Target, riboflavin kinase from Devosia riboflavina: MGIRLSGCVIHGDKRGRKLGFPTANLSIAPGVELPPDGVYSCIVWLPGQTTHHGATASVGNNPTFDDVKERRVEIYIHDFDGTLYGHELNICLLTRLRDMRRFSGLDDLTGQTERDVAQSRAMLAHHALTGLLP

Starting antibody Fv: VH: QVQLVESGGGVVQPGRSLRLSCTASGFTFSDYGMHWVRQAPAKGLEWVAVISWDGDDKYYADSVKGRFTFSRDNSQDTLYLQLNSLRPEDTAVYYCARTGIWYSDYSFDIWGQGTMVTVSS VL: AIRMTQSPSSFSASTGDRVTITCRASQDISKYVAWYQQKSGKAPKFLIYYASTLQSGVPSRFSGSGSGTDFTLTINSLQSEDFATYYCQQYDSWPLTFGQGTRVEIT

In silico complex, binder last:
């Protein structure tokens, strides 16, 4: 059982692409209830497609300097190398992998991201085998 | 070891300018976003500005917006804060501070010793 | 801007005392709170982030708790080096803001 969300893709962190994990940042409507902050395995449906991709998502704060607080849902879509800016994505958050944490450097961040993606892929493969996904 | 050292403070009259510097050592400076935080005499801490790791994104507190300019030189591991149109309420110790390397991680794990700016007639 | 209100503003304590400092945010900030110690004439020192996680090298007598709007820093057995001013800081939203400080003084 997962939490379904939709949102419009806005800017991702440009450093993510340089580190090998390009992300899509989703603008989630105010008032939508999100799960606890953390990192999740998830699946995503790309615009105009009925099949899904595996993904790894983080849910956290999204501080903006214009006094509008938004929750950040930032998604790395596994094995995807396209652009989705301005498009609406539909996602399903599945398993919470870990809490938010501080990183001691870029190597630490990259290493944790690699572990998160590996764990997300493993959880998604398990869900596919148990028939919990399409 | 990991160190931040501020300089460039002094006593100036209102309306004048100063340029503060902060030199980093002991860590990969270009990986980190950096901040200025100030503390007026016998007062609390006030966040002033942030600059992203590459220098491309900068944000300022409303109290200094339009008067202060933050920049960095990653080849010299140095931050600069240009203080223009100084007012008496800008009187403070100015600290540079290191933040986390990813957004959502804006706590300050390393601080410099501070440099004092006094604005008075 | 999110107002951070610390309580108390100051108080006197003796070594060995259990000290509790509270910080209240003007809105829900989840767990995005850090705590700092500042001794007179020195820069702040990082103690706690994400409400309850101790920075490496910080003595285990320090602990933090809370989520949402109410946060607490606890020193379980006050030592002579712990007399200082303590600040909370939120990093949920811009601008980043600090509490006004709590001064812990020796009796």
């Amino acid at each position: 059982m997962g939490i379904r969300l939709s949102g419009c893709v806005i800017h991702g962190d440009k450093r993510g692409r340089k580190l090998g994990f390009p992300t899509a940042n989703l603008s989630i409507a105010p008032g939508v209830e999100l799960p606890p902050d953390g990192v999740y395995s998830c699946i995503v449906w790309l615009p105009g497609q009925t099949t899904h991709h595996g993904a790894t998502a983080s849910v956290g704060n999204n501080p903006t300097f214009d006094d509008v607080k938004e929750r950040r849902v930032e998604i790395y879509i596994h094995d995807f190398d396209g652009t989705l800016y301005g498009h609406e994505l539909n996602i399903c958050l599945l398993t919470r992998l870990r809490d938010m944490r501080r990183f001691s450097g870029l190597d630490d961040l990259t290493g944790q991201t690699e572990r998160d993606v590996a764990q997300s892929r493993a959880m998604l493969a398990h869900h596919a085998l148990t028939g919990l996904l399409p | 070891q990991v160190q931040l050292v501020e300089s460039g403070g002094g006593v100036v009259q209102p309306g004048r300018s100063l340029r503060l510097s902060c030199t980093a050592s002991g860590f990969t400076f270009s990986d980190y976003g950096m901040h200025w935080v100030r503390q007026a005499p016998a007062k609390g801490l006030e966040w002033v500005a942030v600059i992203s790791w590459d220098g491309d994104d900068k944000y300022y507190a409303d109290s200094v917006k339009g008067r202060f300019t933050f920049s960095r030189d990653n080849s010299q591991d140095t931050l600069y804060l240009q203080l223009n149109s100084l007012r008496p309420e800008d009187t403070a110790v100015y600290y540079c501070a290191r933040t986390g390397i990813w957004y959502s991680d804006y706590s300050f794990d390393i601080w410099g010793q501070g440099t004092m700016v006094t604005v008075s007639s | 801007a999110i107002r951070m209100t610390q309580s108390p503003s100051s108080f006197s304590a003796s070594t060995g005392d259990r000290v509790t400092i509270t910080c209240r945010a003007s809105q829900d900030i989840s767990k995005y709170v850090a705590w700092y110690q500042q001794k007179s004439g020195k820069a702040p020192k990082f103690l706690i982030y994400y409400a309850s996680t101790l920075q490496s090298g910080v003595p285990s007598r320090f602990s933090g708790s809370g989520s949402g709007t109410d946060f607490t820093l606890t020193i379980n057995s006050l030592q002579s080096e712990d007399f200082a001013t303590y600040y909370c800081q939120q990093y949920d939203s811009w601008p980043l803001t600090f509490g006004q400080g709590t001064r812990v003084e020796i009796t």

The target site includes strands carrying Ser58, Asn61 and Glu74, a loop presenting Pro63, Thr64 and Phe65, and another bearing Met100, Arg102 and Phe103. Target Lys14, Arg15 and Lys69 add positive charge.

All structures and outcomes here are computed predictions, not measurements. Numbering runs sequentially along each chain rather than following an antibody scheme.

## Variant 1: CDR-H2 and CDR-L3

Heavy-chain Asp56Ser/Asp57Tyr comes with light-chain Trp94Tyr. Heavy-chain Asp56 forms a salt bridge with target Lys14, while its neighbour has no stable contact. The tryptophan lies against target Pro63, Thr64 and Phe65. For binding, is this variant an upgrade or a downgrade?

Prediction: A downgrade. No reliable pose emerges, so the new contacts are unknown. Losing a charge pair or shrinking the ring could contribute.

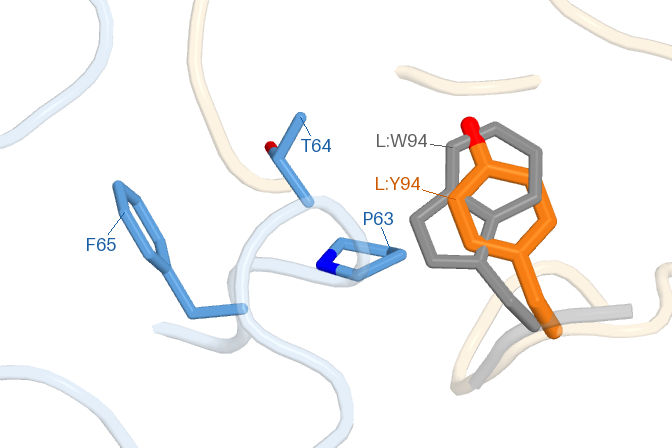
Light-chain Trp94Tyr beside target Pro63, Thr64 and Phe65, with the old side chain gray, the new orange and target residues blue. Dashes in these pictures mark polar contacts in a single prediction; the text goes by what most predictions agree on, which may be fewer bonds.

## Variant 2: Two heavy-chain rings

Heavy-chain Trp53Lys/Tyr106Gln replaces rings resting on target Arg15 and Pro63, respectively. Would this variant be preferred over the running best?

Prediction: No, the starting design is expected to bind far better. The variant cannot be placed with confidence. Flexible polar side chains may substitute poorly for flat rings, and lysine could repel target Arg15.

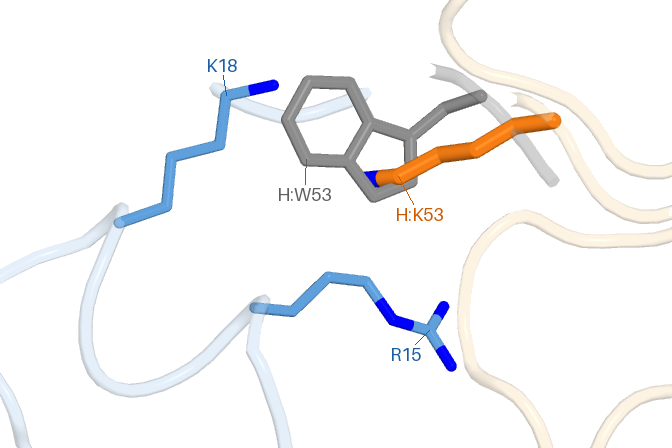
Heavy-chain Trp53Lys with target Arg15 and Lys18.

## Variant 3: Exchanging aromatics

Heavy-chain Tyr59Trp/Trp102Tyr/Tyr103Trp joins light-chain Ser93Thr. Heavy-chain Tyr59 touches target Phe65; heavy-chain Trp102, target Asp13, Arg15 and Leu109; and heavy-chain Tyr103, target Asp13 and Glu74. The serine grazes target Pro63 and Lys69. How does binding change?

Prediction: Modelled binding rises greatly, and this becomes the running best. Heavy-chain Tyr102 hydrogen-bonds to target Ser58 and Glu74 and contacts Met100, Phe103 and Leu109. Heavy-chain Trp103 covers target Ser58, Gly60, Arg72 and Glu74, hydrogen-bonding to the last. The other two replacements change their contacts little.

Rings combining broad surfaces with hydrogen-bond donors probably suit this partly polar patch, though no replacement is tested alone.

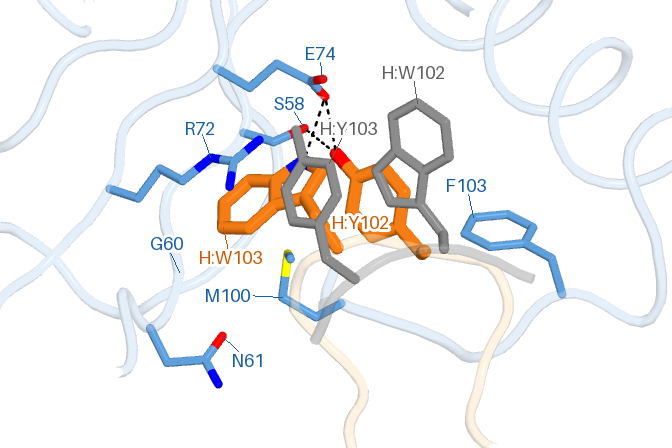
Heavy-chain Trp102Tyr/Tyr103Trp with target Ser58, Gly60, Asn61, Arg72, Glu74, Met100 and Phe103.

## Variant 4: Three aliphatic positions

Heavy-chain Val50Ile/Ile110Ser and light-chain Leu96Pro replace residues without lasting target contacts. Is this an upgrade or a downgrade?

Prediction: A large downgrade. With no dependable pose, contacts cannot explain it. Proline restricts the backbone and might distort CDR-L3, but the other replacements may contribute.

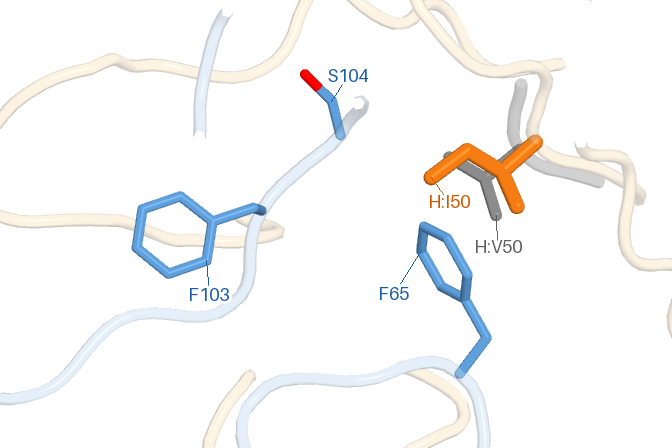
Heavy-chain Val50Ile, with the old binder overlaid on the new pose, and target Phe65, Phe103 and Ser104.

## Variant 5: An acid and a ring

Heavy-chain Asp105Glu accompanies light-chain Trp94Tyr. The aspartate forms a salt bridge with target Arg102. The tryptophan covers target Pro63 through Phe65 and shares a backbone hydrogen bond with Thr64. Would this variant be preferred?

Prediction: No, the running best is expected to bind far better. Both new residues keep their packing, but the salt bridge and backbone bond disappear. Glutamate's extra carbon may misplace its charge, and the smaller ring may seat the loop differently.

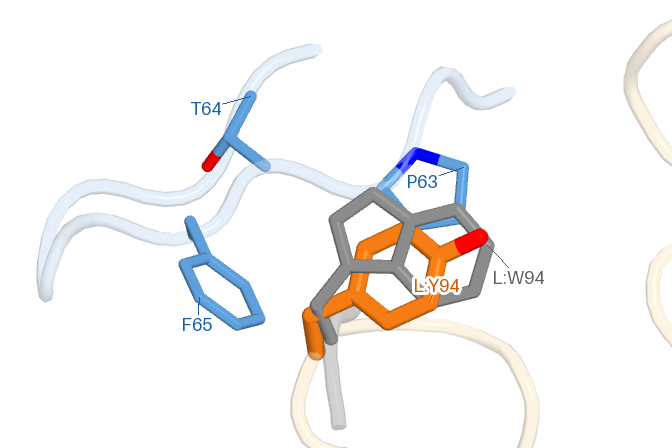
Light-chain Trp94Tyr with target Pro63, Thr64 and Phe65.

## Variant 6: The loop bases

Heavy-chain Thr99Gly/Ile110Ser joins light-chain Leu96Ile. The threonine brushes target Arg102, and the other two lack stable contacts. What happens to binding?

Prediction: Computed binding improves, and all three replacements carry forward. The backbone of heavy-chain Gly99 hydrogen-bonds to target Arg102, although heavy-chain Ile101 loses contact with target Phe103 and Leu106. Having no side chain, glycine may let the arginine approach the backbone. Heavy-chain Ile110Ser also appears in variant 4, showing that a losing combination does not condemn each member.

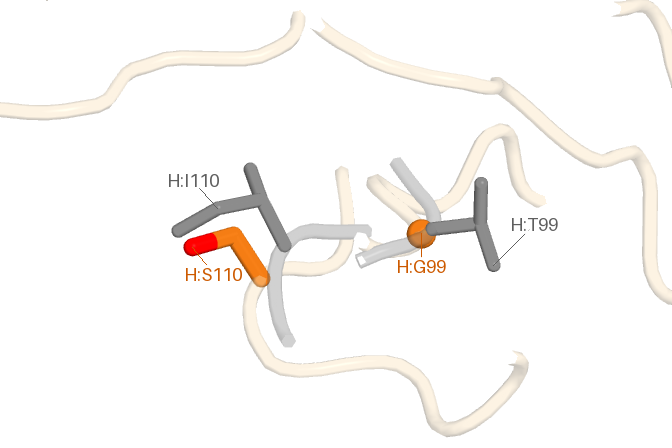
Heavy-chain Thr99Gly/Ile110Ser, with no target residue near enough to draw.

## Variant 7: Small additions

Heavy-chain Val50Ile/Gly99Ser replaces a valine without steady contacts and the glycine bonded to target Arg102. Upgrade or downgrade?

Prediction: A downgrade. Neither new residue holds a target contact. Heavy-chain Ile101 regains target Phe103 and Leu106, which apparently does not make up for the lost backbone bond.

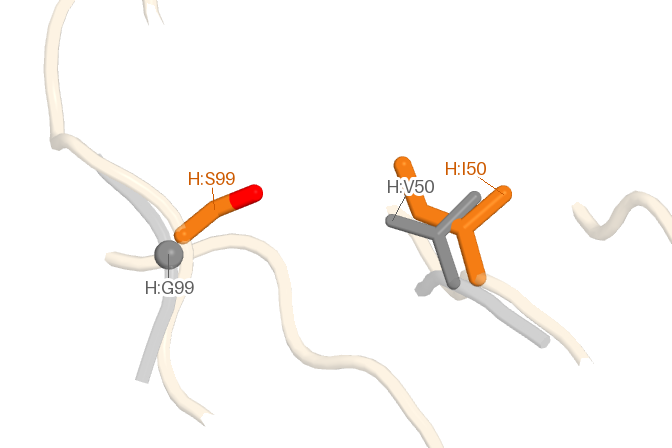
Heavy-chain Val50Ile/Gly99Ser, with no target residue within drawing range.

## Variant 8: Bulk and charge

Heavy-chain Val50Phe/Gly99Glu comes with light-chain Ile96Leu. Of the old residues, only the glycine steadily engages the target, at Arg102. Would this variant be preferred?

Prediction: No, the running best is modelled to bind far better. The glutamate only skims target Arg102, and the backbone bond is gone. An opposite charge seems of little use without the geometry to pair it.

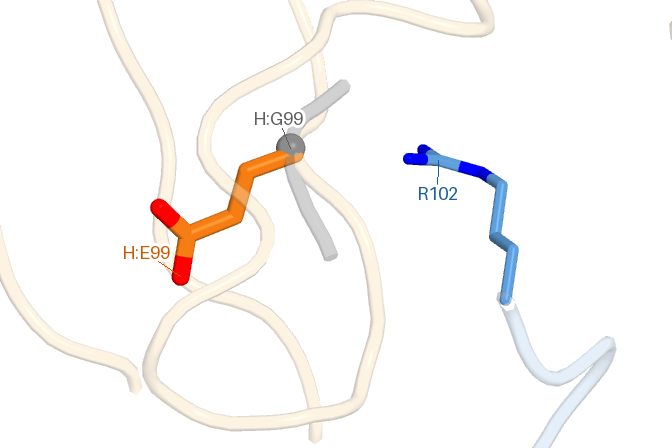
Heavy-chain Gly99Glu with target Arg102.

## Variant 9: Position 50 in both chains

Heavy-chain Val50Ile/Gly99Ser returns with light-chain Tyr50Lys. The tyrosine rests on target Asp99 and Met100, the glycine bonds to target Arg102, and the valine has no regular partner. How does binding change?

Prediction: Modelled binding erodes sharply. The lysine forms a salt bridge with target Asp99 and bonds to the Met100 backbone, while the isoleucine reaches target Phe65. However, the serine loses glycine's bond, and heavy-chain Ser104 loses its backbone bond to target Asn61. The drop is larger than in variant 7, suggesting that tyrosine's packing is worth more here than a new charge pair.

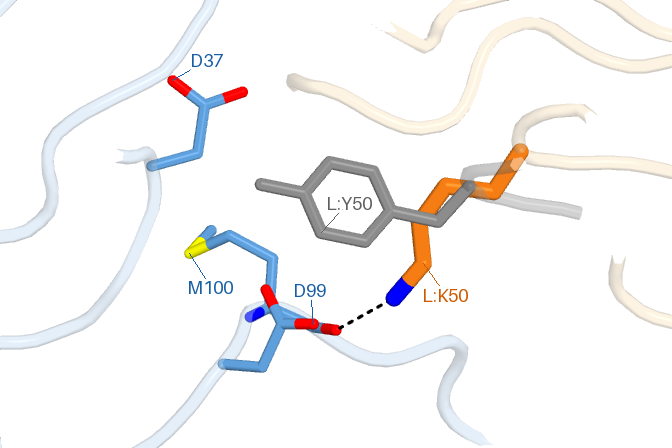
Light-chain Tyr50Lys with target Asp37, Asp99 and Met100.

## Variant 10: Isoleucine with glutamate

Heavy-chain Val50Ile/Gly99Glu accompanies light-chain Ile96Leu. Again, glycine's bond to target Arg102 is the old residues' only stable contact. Is this an upgrade or a downgrade?

Prediction: A large downgrade. The glutamate pairs with target Arg15, but glycine's bond disappears, as does the backbone bond from heavy-chain Asp31 to that same Arg15. The new salt bridge may come at the cost of existing interactions.

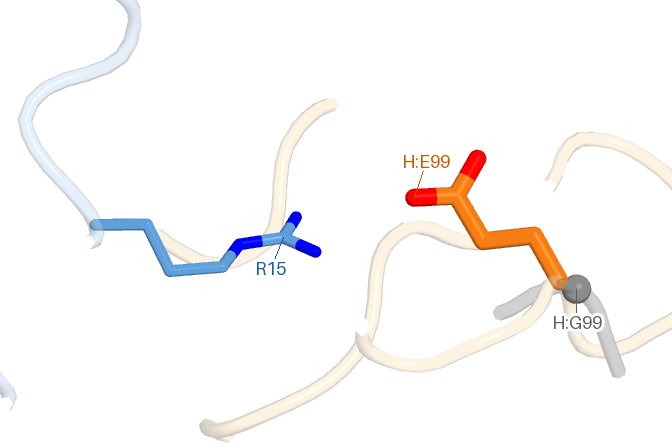
Heavy-chain Gly99Glu with target Arg15.

## Variant 11: A single replacement

Heavy-chain Val50Tyr puts a ring where valine makes no sustained target contact. Would this variant be preferred over the running best?

Prediction: Yes, it is expected to bind better and becomes the running best. The tyrosine has no steady target contact either, but heavy-chain Trp47 now meets target Phe65. The benefit is probably indirect, through the positioning of neighbouring side chains.

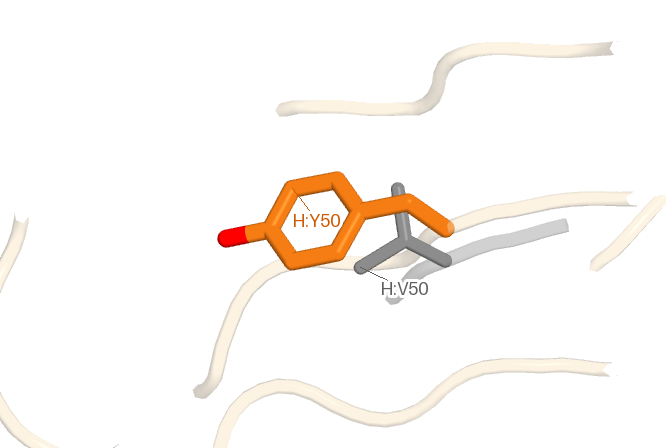
Heavy-chain Val50Tyr, with no target residue close enough to show.

## Variant 12: Branched side chains

Heavy-chain Tyr50Ile/Gly99Thr joins light-chain Thr93Val. The tyrosine lacks stable contacts, the glycine bonds to target Arg102, and light-chain Thr93 grazes target Pro63 and Thr64. What happens to binding?

Prediction: Computed binding falls steeply. The valine contacts target Asp67, but heavy-chain positions 99 and 107 both lose backbone bonds to target Arg102. A looser hold on that arginine is a plausible cause, alongside removal of the tyrosine.

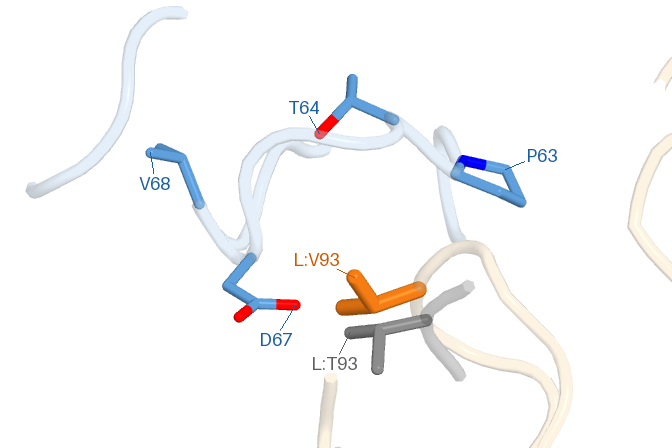
Light-chain Thr93Val with target Pro63, Thr64, Asp67 and Val68.

## Variant 13: Hydroxyl groups

Heavy-chain Tyr50Phe/Gly99Ser takes the hydroxyl from a ring without steady contacts and replaces the glycine bonded to target Arg102. Upgrade or downgrade?

Prediction: A downgrade. Phenylalanine gains no stable contact, and serine merely brushes the arginine. Heavy-chain positions 99 and 107 again lose their backbone bonds to it, suggesting that even a small side chain interferes. The effect of tyrosine's hydroxyl cannot be separated out.

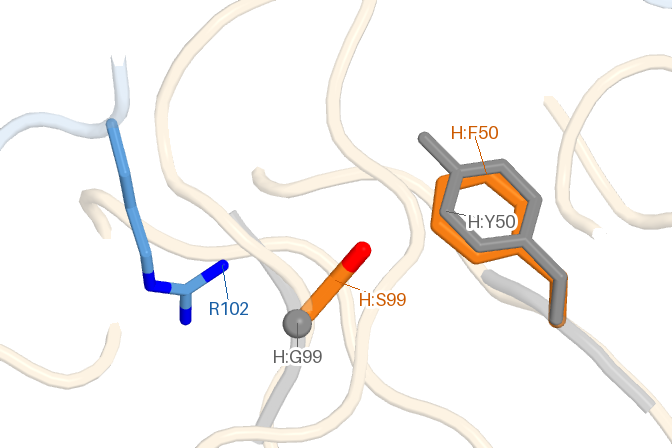
Heavy-chain Tyr50Phe/Gly99Ser with target Arg102.

## Variant 14: Two tyrosines and a glycine

Heavy-chain Tyr50Ile/Gly99Thr/Tyr106Phe replaces, in order, a ring lacking stable contacts, the glycine holding target Arg102, and a ring against target Pro63. Would this variant be preferred?

Prediction: No, the running best is expected to bind far better. Phenylalanine keeps the proline contact, isoleucine gains none, and threonine scarcely reaches the arginine. The two replacements shared with variant 12 are the likelier cause.

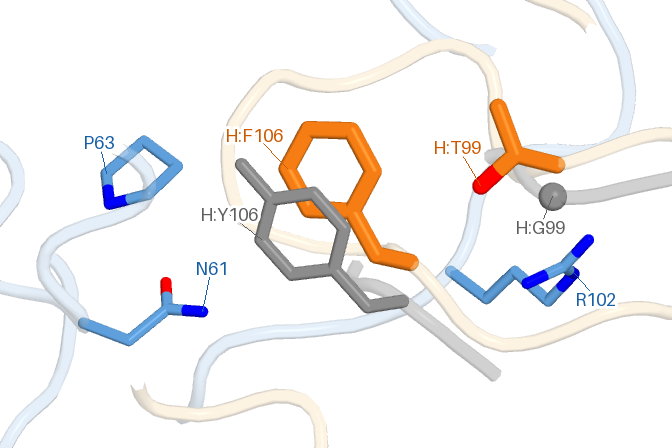
Heavy-chain Gly99Thr/Tyr106Phe with target Asn61, Pro63 and Arg102.

## What the target wants

The best design overall is variant 11: VH: QVQLVESGGGVVQPGRSLRLSCTASGFTFSDYGMHWVRQAPAKGLEWVAYISWDGDDKWYADSVKGRFTFSRDNSQDTLYLQLNSLRPEDTAVYYCARGGIYWSDYSFDSWGQGTMVTVSS VL: AIRMTQSPSSFSASTGDRVTITCRASQDISKYVAWYQQKSGKAPKFLIYYASTLQSGVPSRFSGSGSGTDFTLTINSLQSEDFATYYCQQYDTWPITFGQGTRVEIT

It carries heavy-chain Val50Tyr/Tyr59Trp/Thr99Gly/Trp102Tyr/Tyr103Trp/Ile110Ser and light-chain Ser93Thr/Leu96Ile. Its interface is modelled with confidence, and its predicted binding is far better than the starting design's.

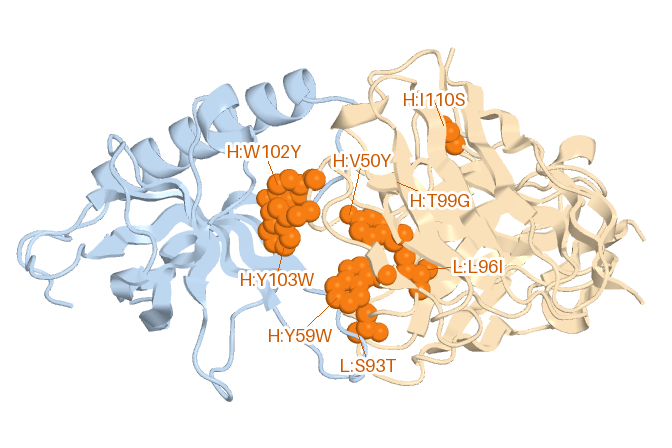
The final complex, with the target pale blue, the binder pale orange and side chains that differ from the start as orange spheres.

The predictions favor hydrogen-bonding aromatics in CDR-H3: heavy-chain Tyr102 and Trp103 against target Ser58, Glu74 and nearby hydrophobic residues. Around target Arg102, they favor the short acids of heavy-chain Asp105 and Asp109, with backbone bonds from heavy-chain Gly99 and Ser107. Every variant replacing that glycine fares worse, although each also changes heavy-chain position 50, where tyrosine is the only replacement shown to help on its own.

Broad rings appear to suit the target loop from Pro63 to Phe65, which meets light-chain Trp94 and heavy-chain Trp47, Trp59 and Tyr106. The favored design also keeps light-chain Tyr50 against target Met100, heavy-chain Trp53 against target Arg15, and heavy-chain Asp54 and Asp56 paired with target Lys14.

The predictions disfavor combinations that trade contact rings for flexible polar side chains, shrink light-chain Trp94, lengthen heavy-chain Asp105 or put proline at light-chain position 96. A new salt bridge does not by itself signal better predicted binding, particularly when backbone bonds are lost.